Antibody variants against a Roseateles HMA domain

The target was an HMA (heavy-metal-associated) domain-containing protein from Roseateles, and the sequence used may represent just one domain of it. Its binding site combined helical surface with neighbouring loops.

Target sequence: MNSYDFKLPDMSCGHCVASITAAMAELDAQAALDFKRDTRELQVKTELPREAVAAALSEAGYPPAP

Starting antibody Fv: VH: EVTLKESGPALVKPTQTLTLTCTFSGFDFSTTAGQIGWIRQPPGKALEWLANIVPRDGKYYNPSLKNRLTISKDTSKNQVVLTMTNMDPVDTATYYCARVDFSNRTVWGQGTMVTVSS VL: DIQMTQSPSSLSASVGDRVTITCLASEDIDDDLAWYQQKPGKAPKLLIYAADNLESGVPSRFSGSGSGTDYTLTISSLQPEDFATYYCQQLNTLLFTFGGGTKVEIK

Backbone model:
């Protein structure tokens, strides 16, 4: 199980969190998500590689910061 | 500048299926946070949310109308389509499409009036 | 889904009056609330987003306040062009909901 930290500059709203949650569930139903909306951060625990998670976030409209 | 425009029939008979198209510009829906949705307003009545769609094709519907609604998108044509089955005179309303961005800001189309009558 | 209770449903006021409209959410919406103005035959116009942010081009007599479940739109000195219907909307979930509207009429 891998743990990745992302900075998501566009994650500023409740419907943003809901949309990301749905996108992550489609990618990996077993992923654990920890949202820090105030700092626009997301921690993802998954067996998938980081680049697969980042691509899914970008496709949902929330590209991670470098 | 974000713009949206609704198109579809002005008159529909009871039991028919309504198909409405929202043509949008000024953003790339496939890569930009937010959603596009449909809202209606019967004459003299409140706004009622119908459906929305997100970039990864997630679709969300008003639970009281869920069995009658289908939303879809074609990002290559900059279009979102709403289908509503089994139309009834009580469904007479102005139908709007709108874009909601990640800052909770909404841009509305001008709306299109749909009358359901025999 | 989240229910939005807007009050009053209508009010009569004179030019220069202070007008207050409230929305109560059935659960915490964490400032994910917008206020709209709508005139007959027109699409709603955004006034306030994220509970208290004034949309560009909207007069400063409009303000939003509140948090959690209780939100308020205030017009500090009503003008002739402000006679319209006002709506709140929650955007905390993907199942958006609107308040029932408040019609502001000339006294």
């Amino acid at each position: 199980m891998n743990s990745y930290d992302f900075k998501l500059p566009d994650m500023s709203c409740g419907h943003c969190v809901a949309s990301i949650t749905a996108a992550m569930a489609e990618l990996d139903a077993q992923a654990a998500l920890d949202f820090k909306r105030d700092t626009r951060e997301l921690q993802v625990k998954t067996e998938l590689p980081r680049e697969a998670v980042a691509a899914a976030l970008s496709e949902a409209g929330y590209p991670p910061a470098p | 500048e974000v713009t949206l425009k609704e198109s579809g029939p002005a008159l529909v008979k009871p039991t028919q299926t309504l198909t409405l198209t929202c043509t949008f510009s000024g953003f790339d829906f496939s890569t930009t946070a937010g959603q596009i949705g449909w809202i209606r307003q019967p004459p003299g009545k409140a706004l009622e949310w119908l459906a929305n769609i997100v970039p990864r094709d997630g679709k969300y519907y008003n639970p009281s109308l869920k069995n009658r609604l289908t939303i879809s998108k074609d990002t290559s044509k900059n279009q979102v389509v709403l289908t509503m089955t089994n139309m009834d005179p009580v469904d007479t309303a102005t139908y709007y499409c709108a874009r909601v961005d990640f800052s909770n800001r909404t841009v509305w189309g001008q709306g299109t009036m749909v009358t359901v009558s025999s | 889904d989240i229910q939005m209770t807007q009050s009053p449903s209508s009010l009569s006021a004179s030019v220069g009056d202070r007008v207050t409209i409230t929305c109560l959410a059935s659960e915490d919406i964490d400032d994910d609330l917008a206020w709209y103005q709508q005139k007959p035959g027109k699409a709603p116009k955004l006034l306030i987003y994220a509970a208290d942010n004034l949309e560009s081009g909207v007069p400063s007599r409009f303000s939003g306040s509140g948090s959690g479940t209780d939100y308020t739109l205030t017009i500090s000195s009503l003008q002739p062009e402000d006679f319209a219907t006002y709506y709140c909307q929650q955007l905390n979930t993907l199942l958006f909901t609107f308040g029932g509207g408040t019609k502001v009429e000339i006294k």

Residues were numbered sequentially along each chain, not by an antibody scheme. The site included target Gly14, His15, Cys16, Ala18, Ser19, Ala23, Glu59 and Ala60 in helices, and target Asp10, Ser12, Arg37, Gly61 and Tyr62 in loops. Every structure and outcome here came from a computed view of the interface, not from a laboratory measurement. Each mutant was built on and compared with the current lead, initially the starting design.

The first mutant, heavy Val100Ala, shortened a CDR-H3 side chain that rested against target His15. The predicted effect was negative, and no reliable binding pose emerged. Alanine lacks valine's branches, so it may have left the histidine ring poorly supported.

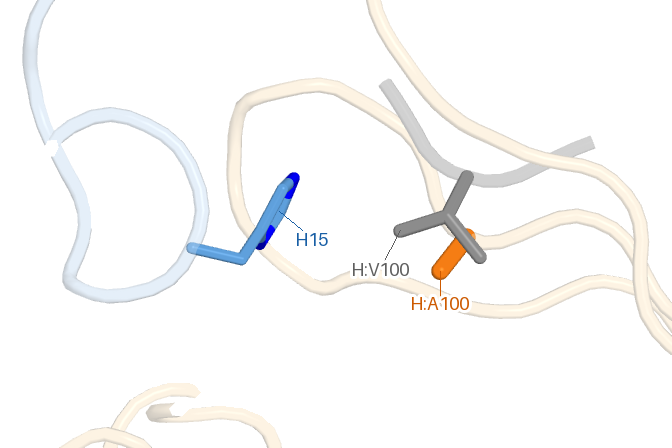
Heavy Val100Ala beside target His15, with the old side chain in gray, the new one in orange and the target in blue. In every panel, a dashed line is a polar contact in that particular model; the description keeps to bonds found in a majority of the models.

Light Leu91His changed a CDR-L3 residue whose backbone hydrogen-bonded to the backbone of target His15. It was expected to hurt. The complex could not be modelled with confidence, though a rigid, polar ring may have fitted poorly in leucine's place.

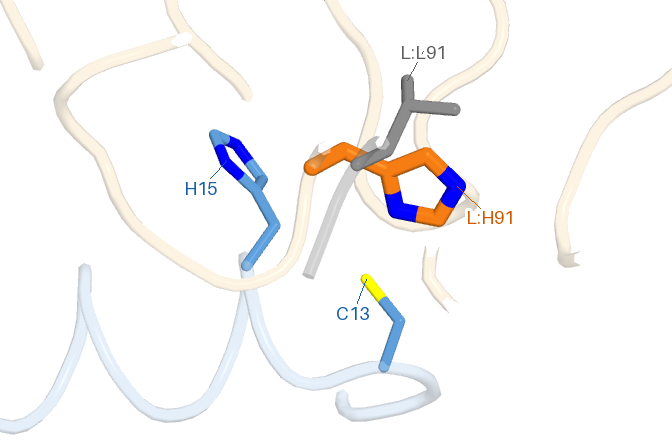
Light Leu91His with target Cys13 and His15.

Further along that loop, light Thr93His replaced a residue that only grazed target His15. The prediction was negative, and the antibody's placement was uncertain. So faint an original contact offered little explanation.

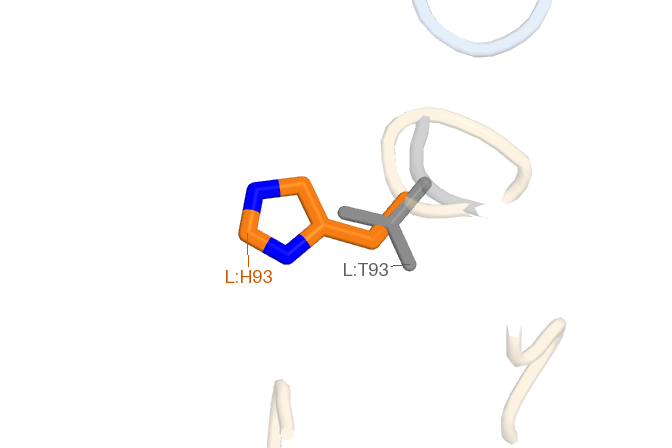
Light Thr93His, with no target residue near enough to be drawn.

In CDR-H2, heavy Pro55Leu altered a residue lying against target Ala60. Its predicted effect was neutral, and the current lead stayed. Leucine kept that contact, while heavy Ala33 exchanged its backbone hydrogen bond with target Gly61 for packing. Either nonpolar side chain apparently served here.

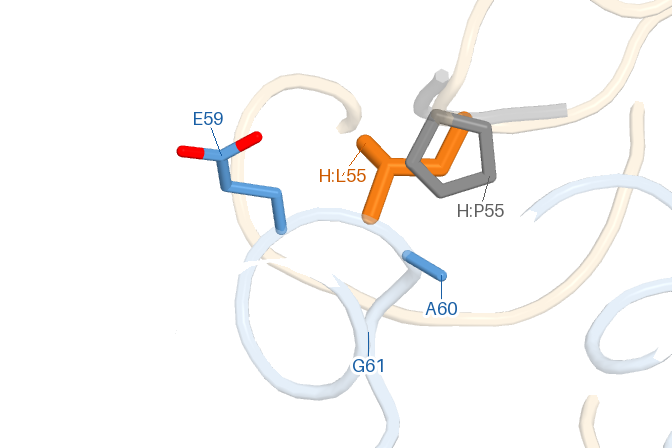
Heavy Pro55Leu near target Glu59, Ala60 and Gly61.

Heavy Gln35Leu replaced a CDR-H1 glutamine that both touched target His15 and hydrogen-bonded to it. This was expected to help greatly, and the mutant became the current lead. Leucine kept the packing without the bond. Burying an amide costs it favorable interactions with water, and glutamine's bond to the histidine may not have repaid that cost.

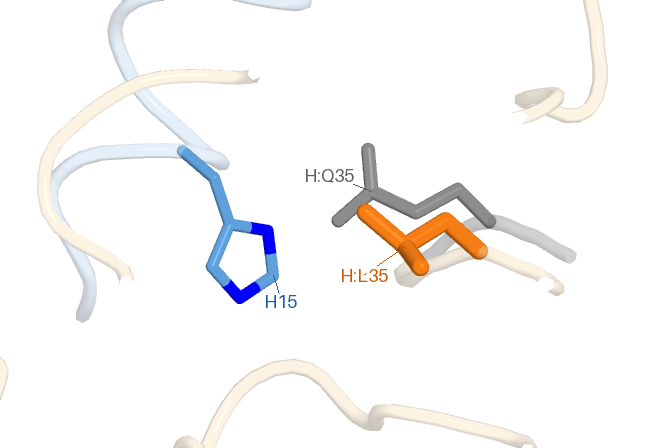
Heavy Gln35Leu beside target His15.

Light Asp30Tyr and light Asp32Glu came together in CDR-L1. Both aspartates had formed salt bridges with target Arg37, and light Asp32 also hydrogen-bonded to the backbone of target Gly14. The predicted effect was strongly negative, with no dependable pose. Removing one charge and extending the other probably upset the pairing with arginine, although neither mutation could be blamed individually.

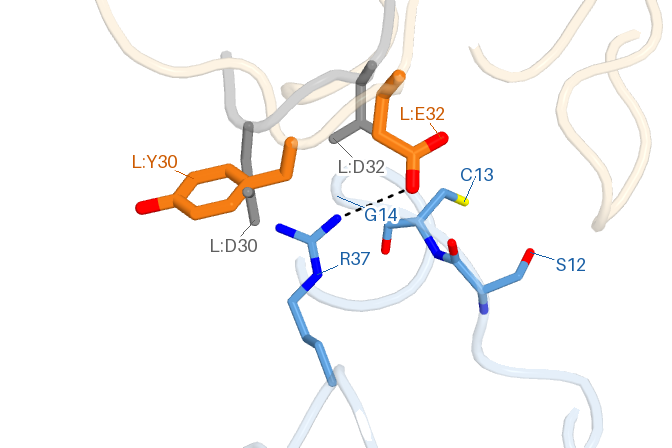
Light Asp30Tyr and Asp32Glu with target Ser12, Cys13, Gly14 and Arg37.

Light Leu91Gln put an amide side chain on a residue that held target His15 backbone to backbone. The mutation was expected to hurt. The backbone bond survived and heavy Val100 gained packing against the histidine, so the contacts did not explain the result. Leucine's nonpolar bulk may have supported the loop in a way glutamine could not.

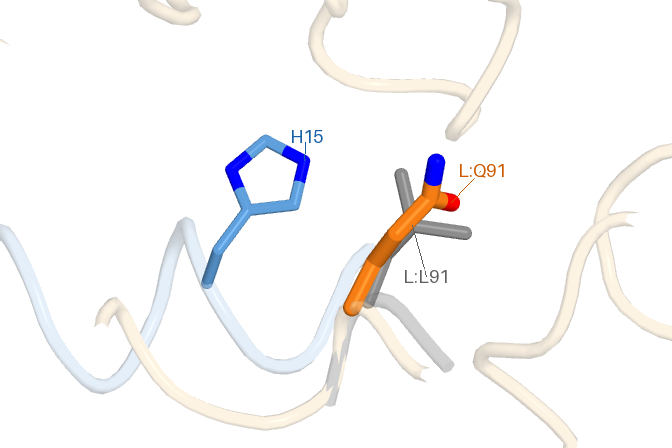
Light Leu91Gln beside target His15.

The next mutant combined heavy Arg56Asn with light Leu91Asn. The CDR-H2 arginine had touched target Ala23 and formed salt bridges with target Glu26 and Glu59, while the leucine made its backbone bond to target His15. Together they were expected to hurt badly. Heavy Asn56 lay against target Glu59 and Ala60 without salt bridges. Light Asn91 kept the backbone bond and pressed on target His15, which lost its contact with light Phe96. Either mutation might have been responsible.

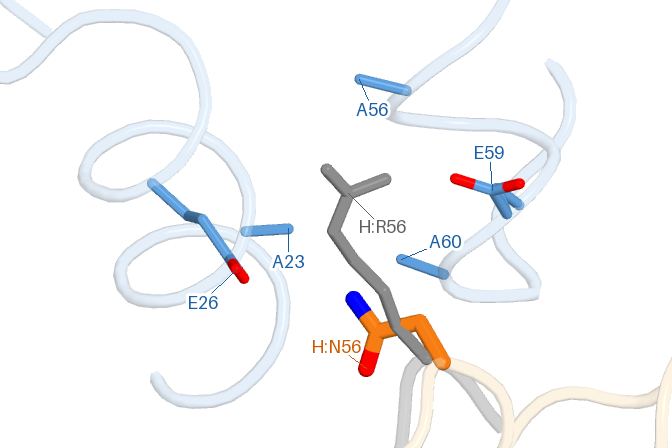
Heavy Arg56Asn with target Ala23, Glu26, Glu59 and Ala60.

Light Leu91Asn was then made alone, at the same backbone contact with target His15. Its predicted effect was strongly negative. Asparagine kept that bond and packed against the histidine, but light Phe96 lost its contact there and light Asn92 lost its backbone bond. This mutation therefore sufficed for a large penalty, perhaps by unsettling how CDR-L3 wrapped the histidine.

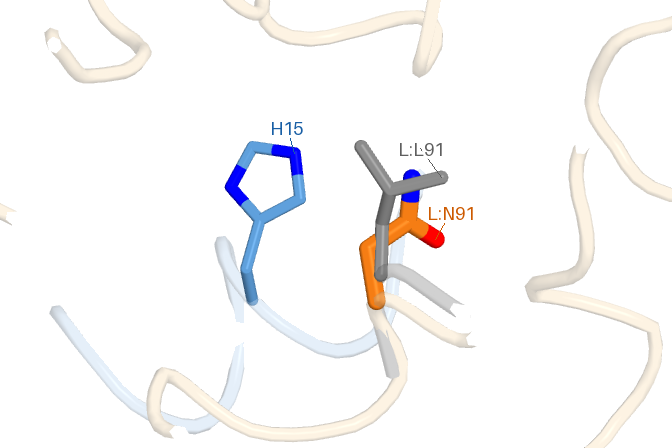
Light Leu91Asn beside target His15.

Heavy Arg56Asn was next paired with heavy Phe102Ile. The arginine had contacted target Ala23, Glu26 and Glu59, and the CDR-H3 phenylalanine had packed against target Asp10 and made a backbone hydrogen bond to target Ser12. The predicted effect was positive, and both mutations entered the current lead. Heavy Ile102 kept those contacts and added target Cys16, while heavy Asn56 settled against target Glu59 and Ala60. Heavy Val100 gained packing with target His15, and heavy Ala33 traded its bond to target Gly61 for packing. Isoleucine may have fitted better beside the fairly nonpolar cysteine, but neither mutation was tested alone.

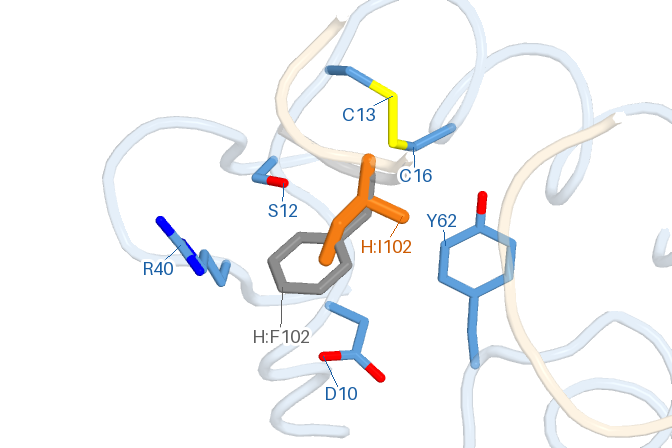
Heavy Phe102Ile among target Asp10, Ser12, Cys13, Cys16, Arg40 and Tyr62.

Another mutant carried heavy Gly34Ile and light Leu94Gln. The CDR-H1 glycine had only brushed target His15 and Tyr62, whereas the CDR-L3 leucine covered target His15, Ala18 and Ser19. The pair was expected to hurt severely, and no trustworthy pose was found. Crowding at the glycine position or a loss of nonpolar cover on the helix could have contributed.

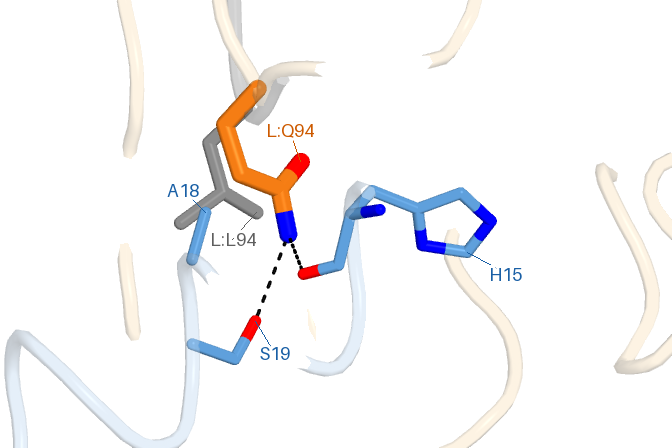
Light Leu94Gln with target His15, Ala18 and Ser19.

Heavy Ile102Leu moved a branch in the residue that touched target Asp10 and Cys16 and made a backbone bond to target Ser12. The prediction was strongly negative. Leucine retained the aspartate and serine contacts but met target Tyr62 instead of Cys16. Because these side chains are isomers, the difference probably came from shape, with isoleucine better placed to fill the space by the cysteine.

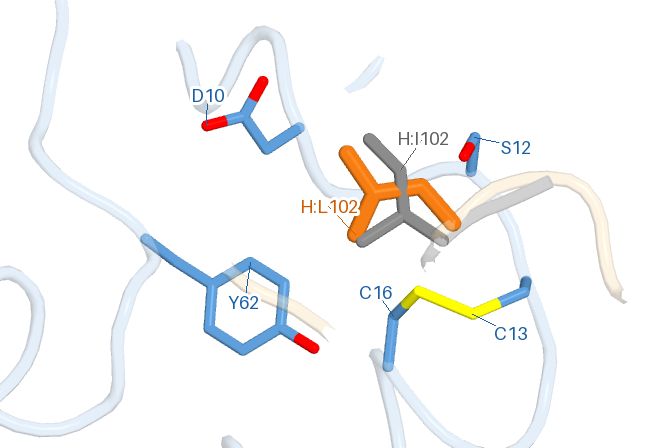
Heavy Ile102Leu among target Asp10, Ser12, Cys13, Cys16 and Tyr62.

Heavy Ala33Val was combined with light Asn92Gln. The CDR-H1 alanine had sat against target Gly61 and Tyr62, and the CDR-L3 asparagine had shared a backbone hydrogen bond with target His15. A large negative effect was predicted, and the pose was left unresolved. Both mutations added bulk at close contacts, so crowding was plausible at either position.

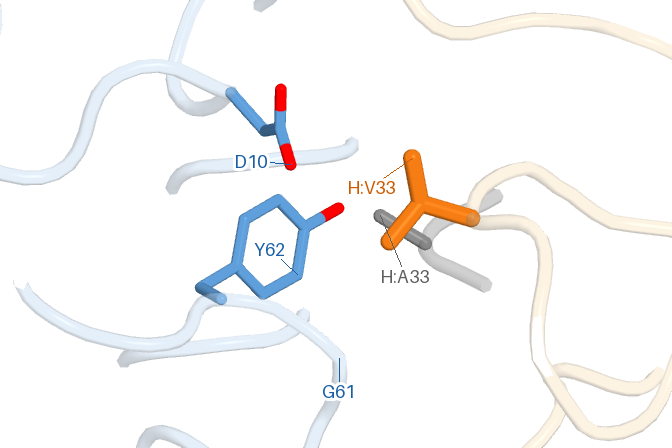
Heavy Ala33Val near target Asp10, Gly61 and Tyr62.

Heavy Leu35Thr shortened the CDR-H1 side chain lying against target His15. It was expected to help, and it was carried into the current lead. Threonine hardly reached the histidine, so direct contact did not explain the gain. The order of glutamine, leucine and threonine suggested that leaving room here mattered more than gripping the ring.

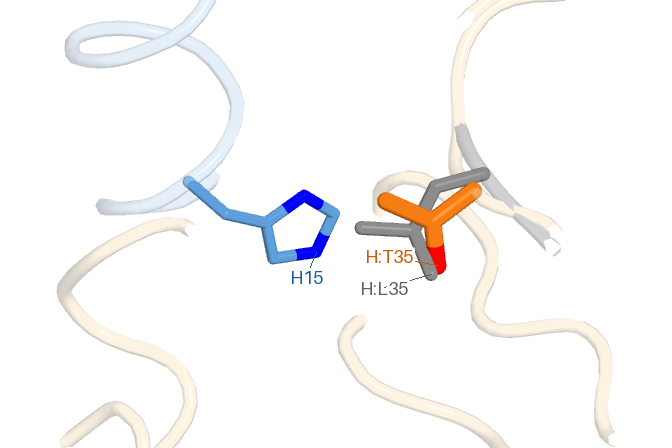
Heavy Leu35Thr beside target His15.

Light Phe96Gln removed a CDR-L3 aromatic ring that leaned on target His15. It was expected to make little difference and was not kept. Glutamine scarcely touched the histidine, and light Leu94 also lost its packing there. Those contacts seemed dispensable in this background.

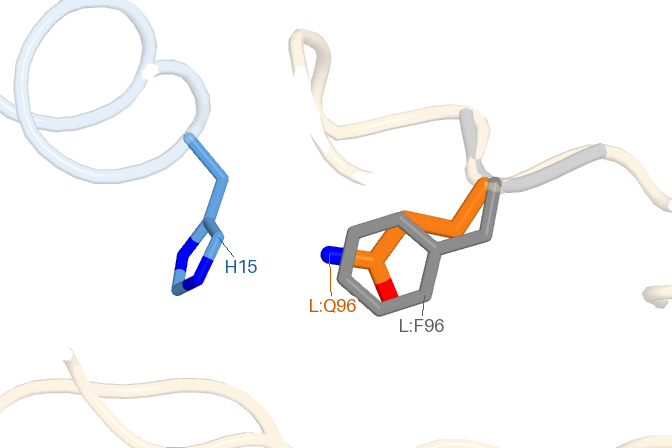
Light Phe96Gln beside target His15.

Light Leu94Phe enlarged the side chain covering target His15, Ala18 and Ser19. Its predicted effect was large and negative. Phenylalanine touched the same residues, so the contacts alone gave no reason. A broad, rigid ring may have matched this helical surface less well than leucine.

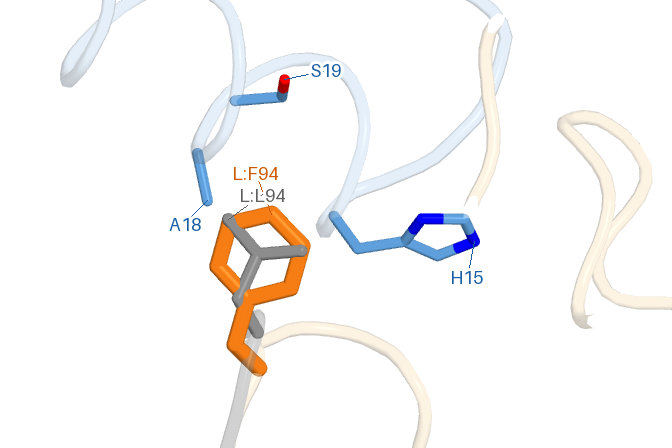
Light Leu94Phe with target His15, Ala18 and Ser19.

Light Leu91Asp placed a negative charge on a residue joined through its backbone to target His15. This was expected to hurt greatly. Aspartate kept the bond and packed against the histidine, which lost its hydrogen bonds with heavy Asn104 and light Asn92 and its contact with light Phe96. As with asparagine, a short polar side chain appeared to disturb its neighbours.

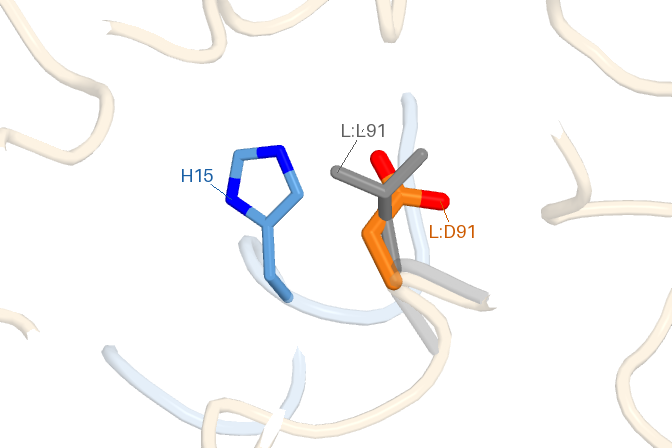
Light Leu91Asp beside target His15.

The best design overall was the heavy Leu35Thr mutant. It differed from the start by heavy Gln35Thr, Arg56Asn and Phe102Ile, with the light chain unchanged. It ranked far above the start in the predictions, and its interface was modelled with confidence.

Final design: VH: EVTLKESGPALVKPTQTLTLTCTFSGFDFSTTAGTIGWIRQPPGKALEWLANIVPNDGKYYNPSLKNRLTISKDTSKNQVVLTMTNMDPVDTATYYCARVDISNRTVWGQGTMVTVSS VL: DIQMTQSPSSLSASVGDRVTITCLASEDIDDDLAWYQQKPGKAPKLLIYAADNLESGVPSRFSGSGSGTDYTLTISSLQPEDFATYYCQQLNTLLFTFGGGTKVEIK

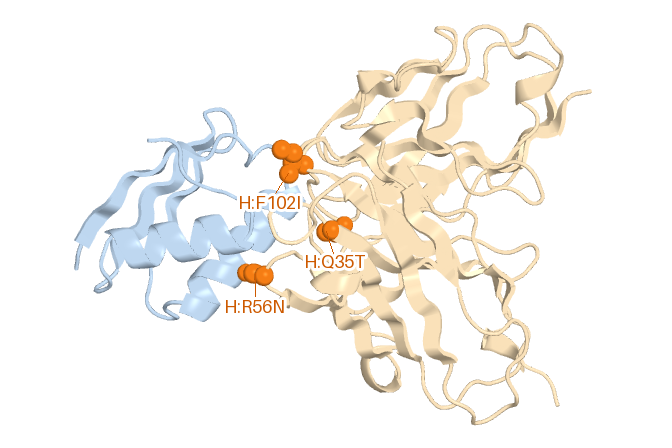
The whole final complex, with the target in pale blue, the binder in pale orange and side chains that differ from the start as orange spheres.

The predictions favored a binder that surrounded target His15, using backbone hydrogen bonds from light Leu91, light Asn92 and heavy Asp101, a hydrogen bond from heavy Asn104, and packing from heavy Val100. Nearby, they preferred compact threonine at heavy 35 and leucine at light 91 and 94. At heavy 102 they favored isoleucine reaching target Cys16, in a design where heavy Asn56 did without arginine's salt bridges. Small heavy Ala33 against target Gly61 and Tyr62, and acidic light Asp30 and Asp32 facing target Arg37, also seemed worth keeping, though they were changed only in double mutants.

The predictions disfavored polar or charged replacements at light 91, alanine at heavy 100, leucine at heavy 102, histidine at light 93 and phenylalanine at light 94. Heavy 55 and light 96 each tolerated the one substitution tried. Overall, side-chain shape and an undisturbed setting for target His15 appeared to matter more to predicted binding than added contacts.